# Mutating a nanobody against a PNPLA domain-containing protein

The target was a PNPLA domain-containing protein from Oscillospiraceae.

Target sequence: MKIGVALSGSGPGAQAAYAFADELMRCSVKIDLLSVTSLAAVSCMLWAKGLEPEEIHELMTLLEASHTPACGLRQIEKMGVFSPGAGCPLAVNSADIATGVTVIHTDQFHSDAWNLKTCPLAGNERAALIAAVSPYRDSPPLELDGMRLCDFSVRYGCPFFPLRMNAAEKILSVSFAGGASPAQIASSSLASLTGKNADLHYTVHLDDPEDPAGQIRNFVQENIVQIYHKMLF

Starting nanobody, numbered sequentially along the chain: QVQLVESGGGLVQAGGSLRLSCTASGRDFSDAIMAWFRQAPGKEREFLATVSWSNGRAYYMDSVKGRFTISRDKGKNTVYLQMDSLKPEDTAVYYCTALLSDDPDINYWGQGTQVTVSS

Here is the predicted structure of the unmutated complex.
């Protein structure tokens, strides 16, 4: 069975979004492709590259303390964590502000369609994340080939296009809601609406600032039988 | 009304084995999802293993994969957890759960059975 997981959102807890995917794998739910956008994409990238939870926590703390997301991502890149390339198959979603052309950074498939293009993820991780998180903390979009790329979910909600294109039999989507900016509110609303197209969707809003990864793991544990029911049985 | 009754718990030495049973009654379980959880004192409940009643397919938490085996016997309305190579950290109360397809928002829980693994 082929399972796709979509993770999106920049609300509280999104910095630890990887923990959802990691706990699924620990519960023997194999993820064949992880499709991400928003702040959630950052920790998911680190996890997909094989970093341990403690390392991810340290790097996300560095990102949150940085003057800008771009500055923090540059520091993370300089630490060499993107170089391994091994891990869970990943697609990072962004869209052009002006036209809505979708750009997916991935090594899992190729497209050169006029409305949906792929870029290699290997060697372009920082750029993919800069695009995916805009406008989180007022970060500007990524300039690429005449486009201005931003968070896919602001325009399209749940990032399930890579999962559909790869014939995922079951799709689980999760959005991390609760941000205060107009863009975060709009993207949370779109993720909730587009999540109806998944076999199972969760909107997660965490209020506790002290252990978002632990809370997310507990959320998976509390819902694991429903996840098996909808996704595997 | 749904009832899940666990049995087979007790005291066992490290390296030993124990088989837990959970007898289900009160409704048709033919399409149920059965699972085992455990809870050690002062810790959150932890998922261990699940089995589909209808097709017998099973999934395991990584920490118990290879040591624990979940199975079911349709004729006896019973789900089992075979626990081998037991460690002191396996000491907990073990709970049987059921999710029925016609009530997917409700998990039914047993009362639990104590397992104590001594050094």
């Amino acid at each position: 069975m082929k399972i796709g997981v979509a993770l999106s959102g920049s609300g509280p807890g999104a910095q630890a979004a990887y923990a959802f995917a990691d706990e699924l794998m620990r519960c023997s739910v194999k993820i064949d492709l992880l499709s991400v956008t928003s702040l959630a994409a950052v920790s998911c990238m680190l996890w997909a590259k094989g970093l341990e939870p403690e390392e991810i926590h340290e790097l996300m703390t560095l990102l949150e303390a940085s003057h800008t997301p771009a500055c923090g991502l540059r520091q993370i890149e300089k630490m060499g964590v993107f170089s391994p390339g091994a891990g869970c198959p990943l697609a990072v979603n962004s869209a052009d502000i002006a036209t809505g052309v979708t750009v997916i950074h991935t090594d899992q498939f190729h497209s050169d369609a006029w409305n949906l293009k792929t870029c290699p993820l290997a060697g372009n991780e920082r750029a993919a994340l800069i695009a995916a998180v805009s406008p989180y903390r007022d970060s500007p979009p990524l300039e690429l080939d005449g486009m201005r790329l931003c968070d896919f979910s602001v325009r399209y909600g749940c990032p399930f296009f890579p999962l559909r294109m790869n014939a995922a039999e079951k799709i689980l989507s999760v959005s991390f809601a609760g941000g205060a900016s107009p863009a975060q509110i709009a993207s949370s609303s779109l993720a909730s609406l587009t999540g109806k197209n998944a076999d199972l969707h969760y909107t997660v809003h965490l209020d506790d600032p002290e252990d978002p990864a632990g809370q997310i793991r507990n959320f998976v544990q509390e819902n694991i039988v429903q996840i098996y029911h909808k996704m595997l049985f | 009304q749904v009832q899940l009754v666990e049995s087979g718990g007790g005291l066992v030495q490290a390296g030993g084995s124990l088989r837990l049973s959970c007898t289900a009654s009160g409704r048709d379980f033919s399409d149920a999802i059965m699972a085992w959880f455990r809870q050690a004192p002062g810790k959150e409940r932890e998922f261990l293993a699940t089995v589909s009643w209808s097709n017998g397919r099973a999934y395991y938490m990584d920490s118990v994969k290879g040591r624990f085996t979940i199975s079911r016997d349709k004729g006896k309305n019973t789900v089992y957890l075979q626990m081998d190579s037991l460690k002191p950290e396996d000491t907990a109360v073990y709970y049987c759960t059921a999710l029925l397809s016609d009530d997917p928002d409700i998990n039914y829980w047993g009362q639990g059975t104590q397992v104590t693994v001594s050094s």

All structures and binding effects described here were computed, and none was measured.

## Candidate 1: Ser52 to Leu

The starting nanobody served as the first template, the design to beat. Its Ser52, in CDR2, rested against target Phe233. The binder bearing Leu here was predicted to stick far less well than the template. It could not be placed reliably on the target, perhaps because the site had room only for a small side chain.

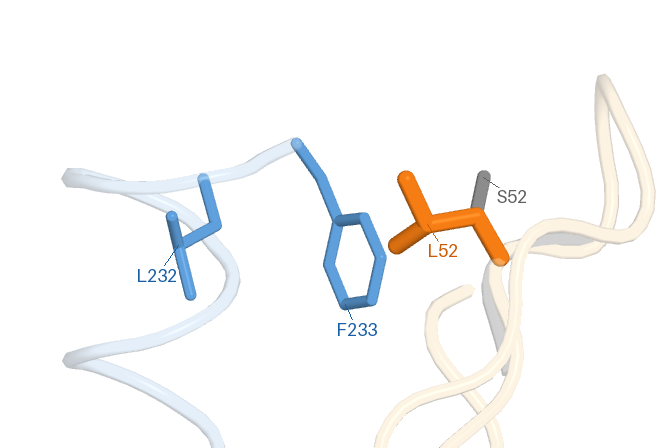
Ser52 to Leu, overlaid on the template's pose near target Leu232 and Phe233, with the old side chain gray, the new one orange and target residues blue. Each close-up shows one of several predicted models, with close polar atoms joined by dashes; some don't hold up in repeat predictions, and the text doesn't count them.

## Candidate 2: Tyr59 to Arg

Tyr59, in CDR2, lay against target Tyr228, Leu232 and Phe233. Once it became Arg, the predicted interaction was severely undermined. No dependable pose emerged. A flexible, charged side chain was probably a poor substitute for a flat ring on this hydrophobic patch.

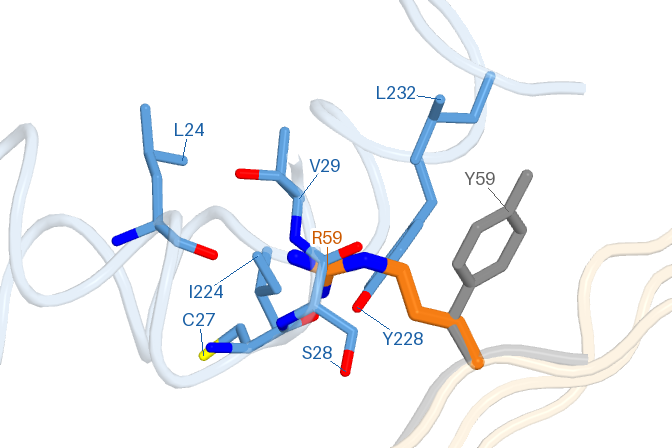
Tyr59 to Arg, overlaid on the template's pose near target Cys27, Ser28, Tyr228 and Leu232.

## Candidate 3: Leu99 to Tyr

Leu99, in CDR3, contacted target Val225 and His229. Consider Tyr in its place, which greatly worsened predicted binding. The binder's placement became uncertain, possibly because the long, rigid ring could not fit where the compact Leu had.

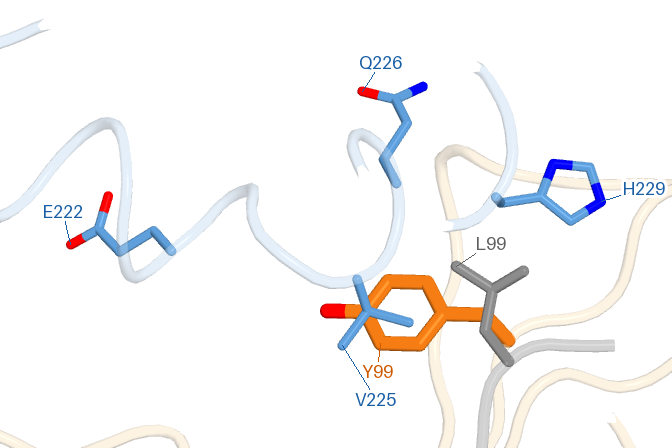
Leu99 to Tyr, with target Glu222, Val225, Gln226 and His229.

## Candidate 4: Arg57 to His

Arg57, in CDR2, only grazed target Leu232 and Phe233. With His there, the binder's hold was predicted to loosen. The model gave no trustworthy pose, and the faint original contacts did little to explain the loss.

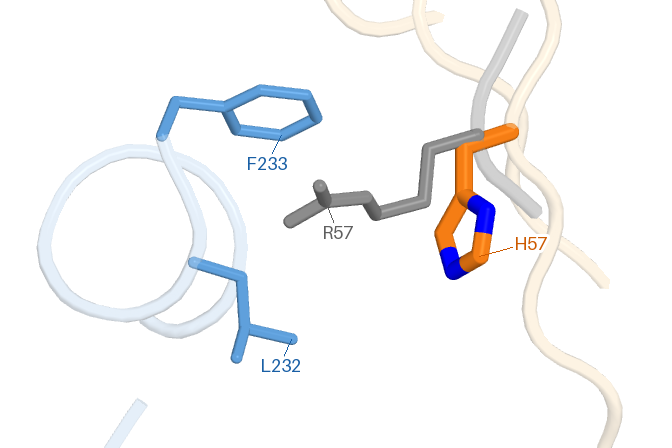
Arg57 to His, with target Leu232 and Phe233.

## Candidate 5: Arg57 to Ser

This mutation put a much shorter side chain in place of Arg57, at the fringe of target Leu232 and Phe233. The binder bearing Ser was predicted to stick less well than the template. Its pose was also unresolved. The reach of Arg may have mattered in this template, though the contacts did not establish that.

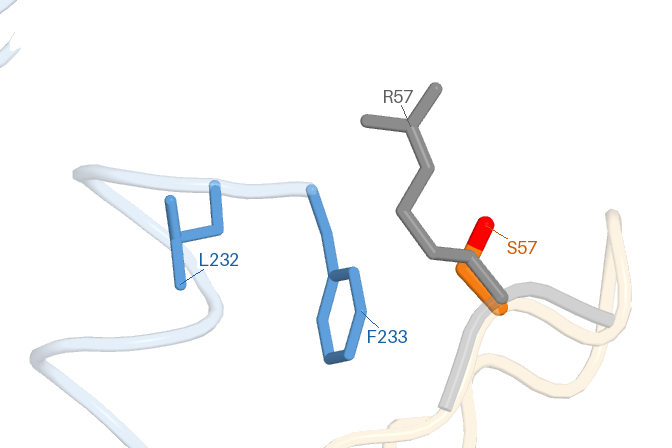
Arg57 to Ser, with target Leu232 and Phe233.

## Candidate 6: Tyr59 to Leu

Leu offered a hydrophobic but nonaromatic replacement for binder Tyr59, which met target Tyr228, Leu232 and Phe233. Once this mutation was made, the predicted interaction was badly weakened. No reliable pose was found. Together with the Arg result, this suggested that the position needed the breadth of a ring as well as nonpolar surface.

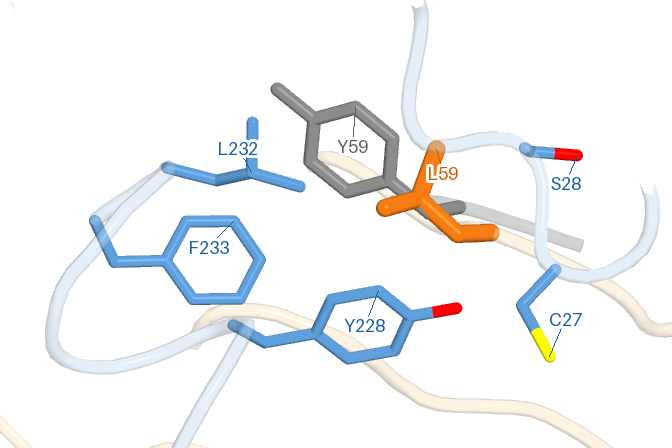
Tyr59 to Leu, with target Tyr228, Leu232 and Phe233 among the residues drawn.

## Candidate 7: Thr50 to Ile

Thr50, in CDR2, sat against target Tyr228 and Phe233. Consider Ile here, which greatly improved predicted binding and gave a new template. Ile50 kept both contacts and also reached target Val225, while binder Ile33 lost touch with Val225 and binder Tyr59 with Leu232. Ile branches like Thr but is larger and has no hydroxyl, so it probably filled this hydrophobic site without burying a polar group.

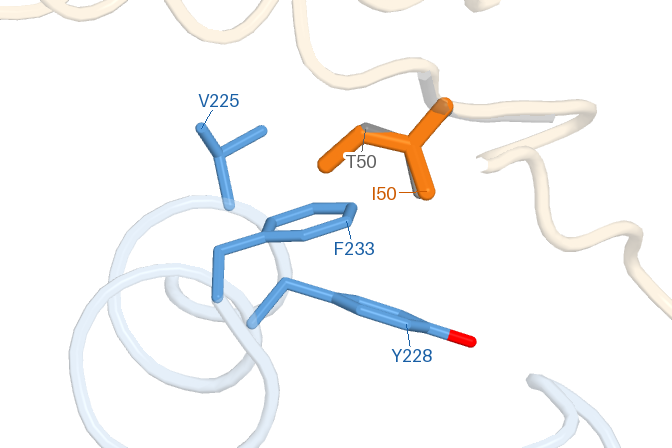
Thr50 to Ile, with target Val225, Tyr228 and Phe233.

## Candidate 8: Asn107 to Leu

In the Ile50 template, Asn107 of CDR3 just brushed target Val225. Provided Leu was present instead, the binder's hold was predicted to tighten, and the mutation was carried forward. Leu107 settled against Val225. Replacing an amide with a hydrocarbon of similar size likely gave that valine a better partner.

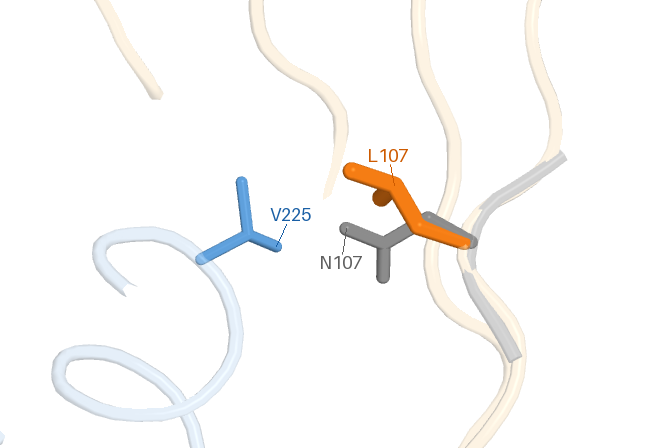
Asn107 to Leu, with target Val225.

## Candidate 9: Tyr59 to Leu, alongside Ile50 and Leu107

In the updated template, binder Tyr59 contacted target Tyr228 and Phe233. The binder bearing Leu59 was predicted to stick far less well than this template. Leu59 touched target Ser28 and Tyr228 but missed Phe233, and binder Ile50 lost Phe233 too. The Tyr ring therefore seemed to hold together a cluster of contacts around that target residue.

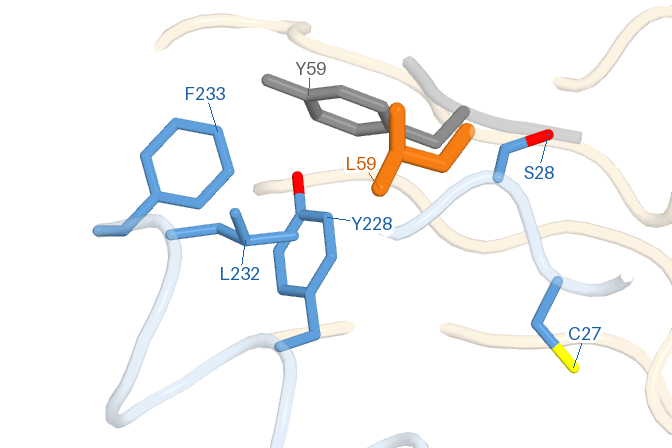
Tyr59 to Leu, with target Ser28, Tyr228 and Phe233 among the residues drawn.

## Candidate 10: Ile33 to Thr

Ile33, in CDR1, leaned on target His229 and Phe233. Once it became Thr, the predicted interaction was strengthened, and this candidate became the template. Thr33 kept both contacts, added target Val225 and hydrogen-bonded to His229. In CDR3, Ser101 gained a hydrogen bond to target His229 and Pro104 a backbone hydrogen bond to target Gln226, while framework Glu44 lost contact with target Asn218.

This was the reverse of the swap at position 50. The likely difference was the neighboring histidine, which gave the hydroxyl a partner, and the smaller side chain may also have let CDR3 sit closer.

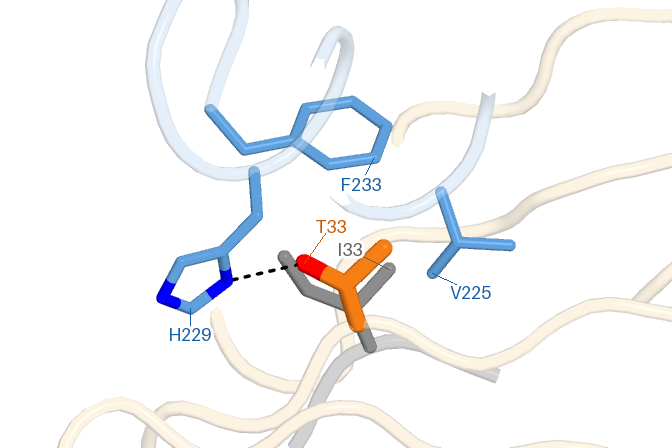
Ile33 to Thr, with target Val225, His229 and Phe233.

## Candidate 11: Leu99 to His

Binder Leu99 now contacted target Val225, Gln226 and His229. Consider His at this position, which worsened predicted binding. His99 kept Gln226 and His229 but lost Val225, and binder Asp105 lost its hydrogen bond to Gln226. A polar ring probably matched the valine less well than the branched tip of Leu.

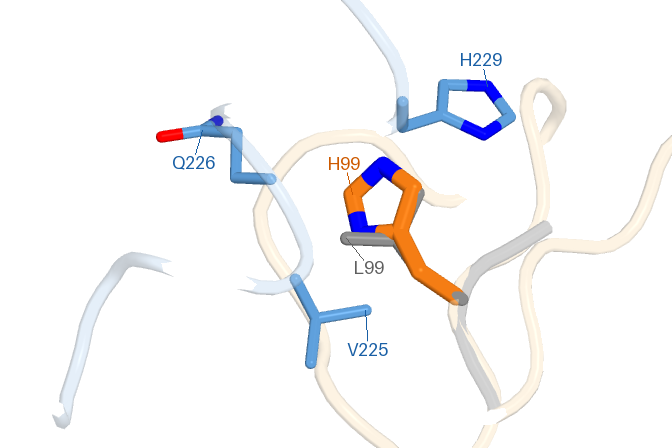
Leu99 to His, with target Val225, Gln226 and His229.

## Candidate 12: Leu99 to Pro

This mutation also replaced binder Leu99, beside target Val225, Gln226 and His229. With Pro present, the hold was predicted to loosen sharply. Pro99 made no lasting contact with the target, and the hydrogen bonds from binder Ser101 to His229 and Pro104 to Gln226 disappeared. Pro is short and restricts the backbone, so it may have both vacated the site and reshaped CDR3.

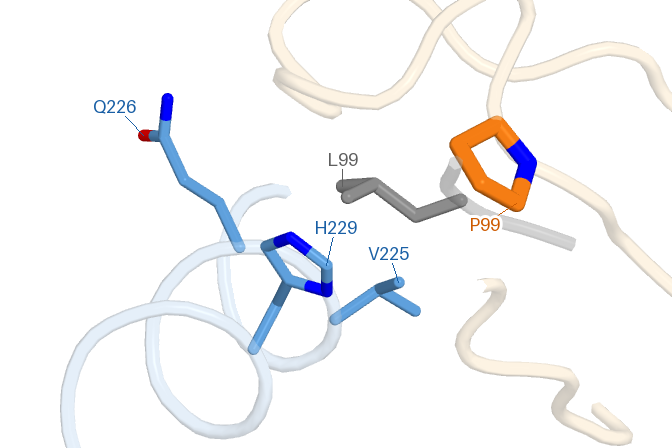
Leu99 to Pro, with target Val225, Gln226 and His229.

## Candidate 13: Asp105 to Glu

Asp105, in CDR3, hydrogen-bonded to target Gln226. The binder bearing Glu was predicted to stick about as well as the template, which was retained. Glu105 kept the bond and added a salt bridge to target Lys230. Such pairs often yield little when water competes for the charges and flexible side chains must be held still, as may have happened here.

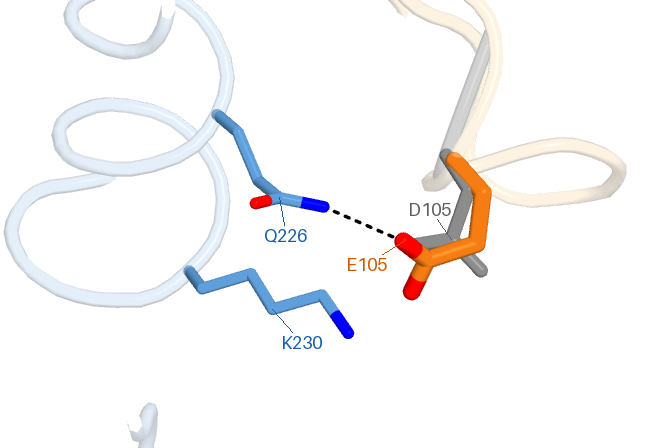
Asp105 to Glu, with target Gln226 and Lys230.

## Candidate 14: Val51 to Met

Val51, in CDR2, had only glancing contact with target Phe233. Once it became Met, the predicted interaction was essentially preserved, and Val stayed. Met51 was just as marginal. This side chain usually points into the nanobody's core, which could explain why extra length offered the target nothing.

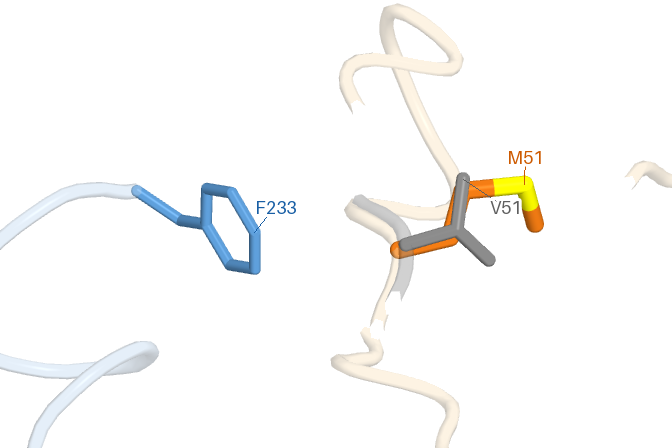
Val51 to Met, with target Phe233.

## Candidate 15: Asp105 to Gln

This mutation removed the charge from binder Asp105, the hydrogen-bond partner of target Gln226. Consider the neutral Gln, which left predicted binding about the same and was not adopted. Gln105 lost the bond and merely skimmed Gln226. Since neither adding a salt bridge nor removing this bond mattered much, the position appeared to contribute little.

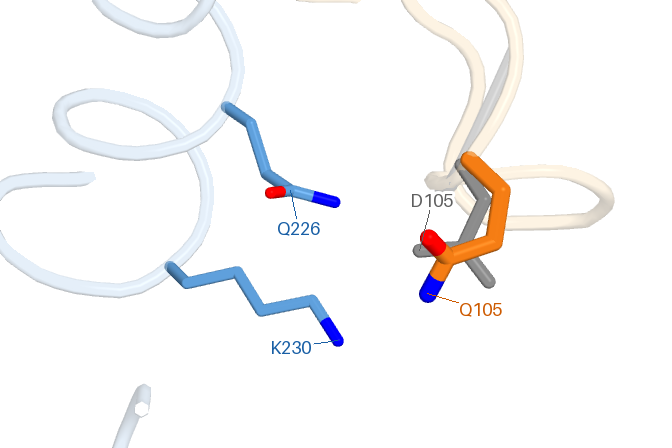
Asp105 to Gln, with target Gln226 and Lys230.

## Candidate 16: Arg57 to His, alongside Thr33, Ile50 and Leu107

In this template, binder Arg57 hydrogen-bonded to the backbone of target Leu232. With His in its place, the hold was predicted to stay about level, so Arg remained. His57 lost the bond and only grazed target Phe233. The same mutation had set back the starting design, so better contacts elsewhere may have made this peripheral residue less important.

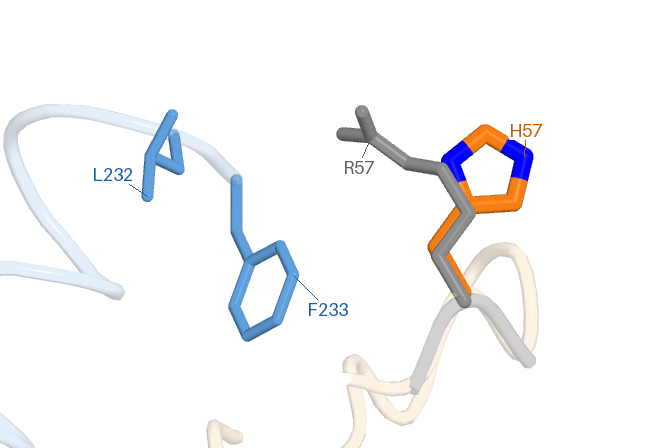
Arg57 to His, with target Leu232 and Phe233.

## Candidate 17: Leu107 to Phe

Binder Leu107 rested on target Val225. The binder bearing Phe there was predicted to stick less well than the template. Phe107 kept Val225 and added target Gln226, so lost contacts did not explain the decline. The bulkier ring may have fitted less comfortably beside that polar neighbor.

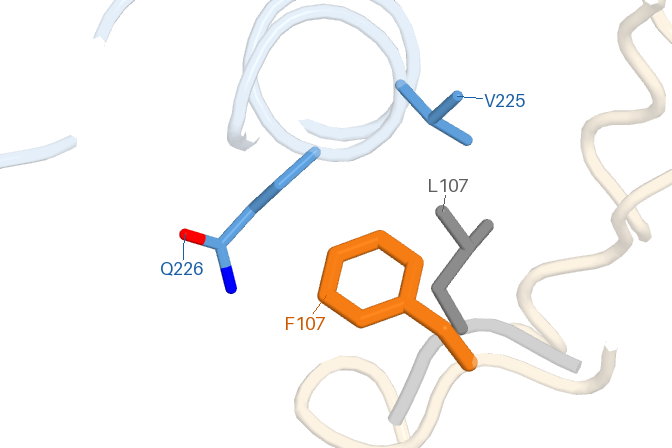
Leu107 to Phe, with target Val225 and Gln226.

## The resulting design and what the target favors

The best design was candidate 10, which combined Thr50 to Ile, Asn107 to Leu and Ile33 to Thr. It was predicted to bind far better than the starting nanobody, and its interface was modelled with confidence.

Final sequence: QVQLVESGGGLVQAGGSLRLSCTASGRDFSDATMAWFRQAPGKEREFLAIVSWSNGRAYYMDSVKGRFTISRDKGKNTVYLQMDSLKPEDTAVYYCTALLSDDPDILYWGQGTQVTVSS

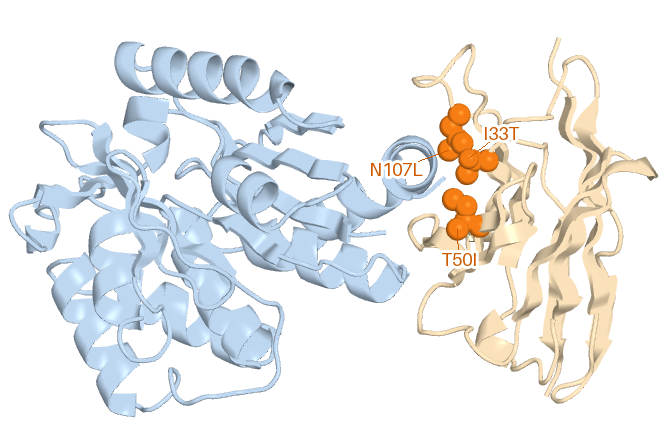
The whole final complex, with the target pale blue, the binder pale orange and the side chains that differ from the start as orange spheres.

The interface centered on the target's C-terminal helix, especially Val225, Tyr228 and His229, and on Phe233 just beyond it. The binder's framework extended this surface: Phe37 and Phe47 met target Ile224, and residues 60 to 62 and Lys65 engaged target Arg26 to Ser28. These framework positions were never mutated, so their preferences remained untested.

The predictions favored medium-sized aliphatic side chains around target Val225, with Ile at binder position 50 and Leu at 99 and 107. Against target Tyr228 and Phe233 they favored the aromatic Tyr59, with the small Ser52 also beside Phe233. Next to target His229 they preferred Thr33, whose hydroxyl had a partner. Binder positions 51 and 105 tolerated the mutations tried, while 57 did so only in the improved template.

The predictions argued against Leu at binder position 52, Arg or Leu at 59, Tyr, His or Pro at 99, and Phe at 107. Overall, they favored side chains matched in size and polarity to the central patch over added bulk or an extra salt bridge at its edge.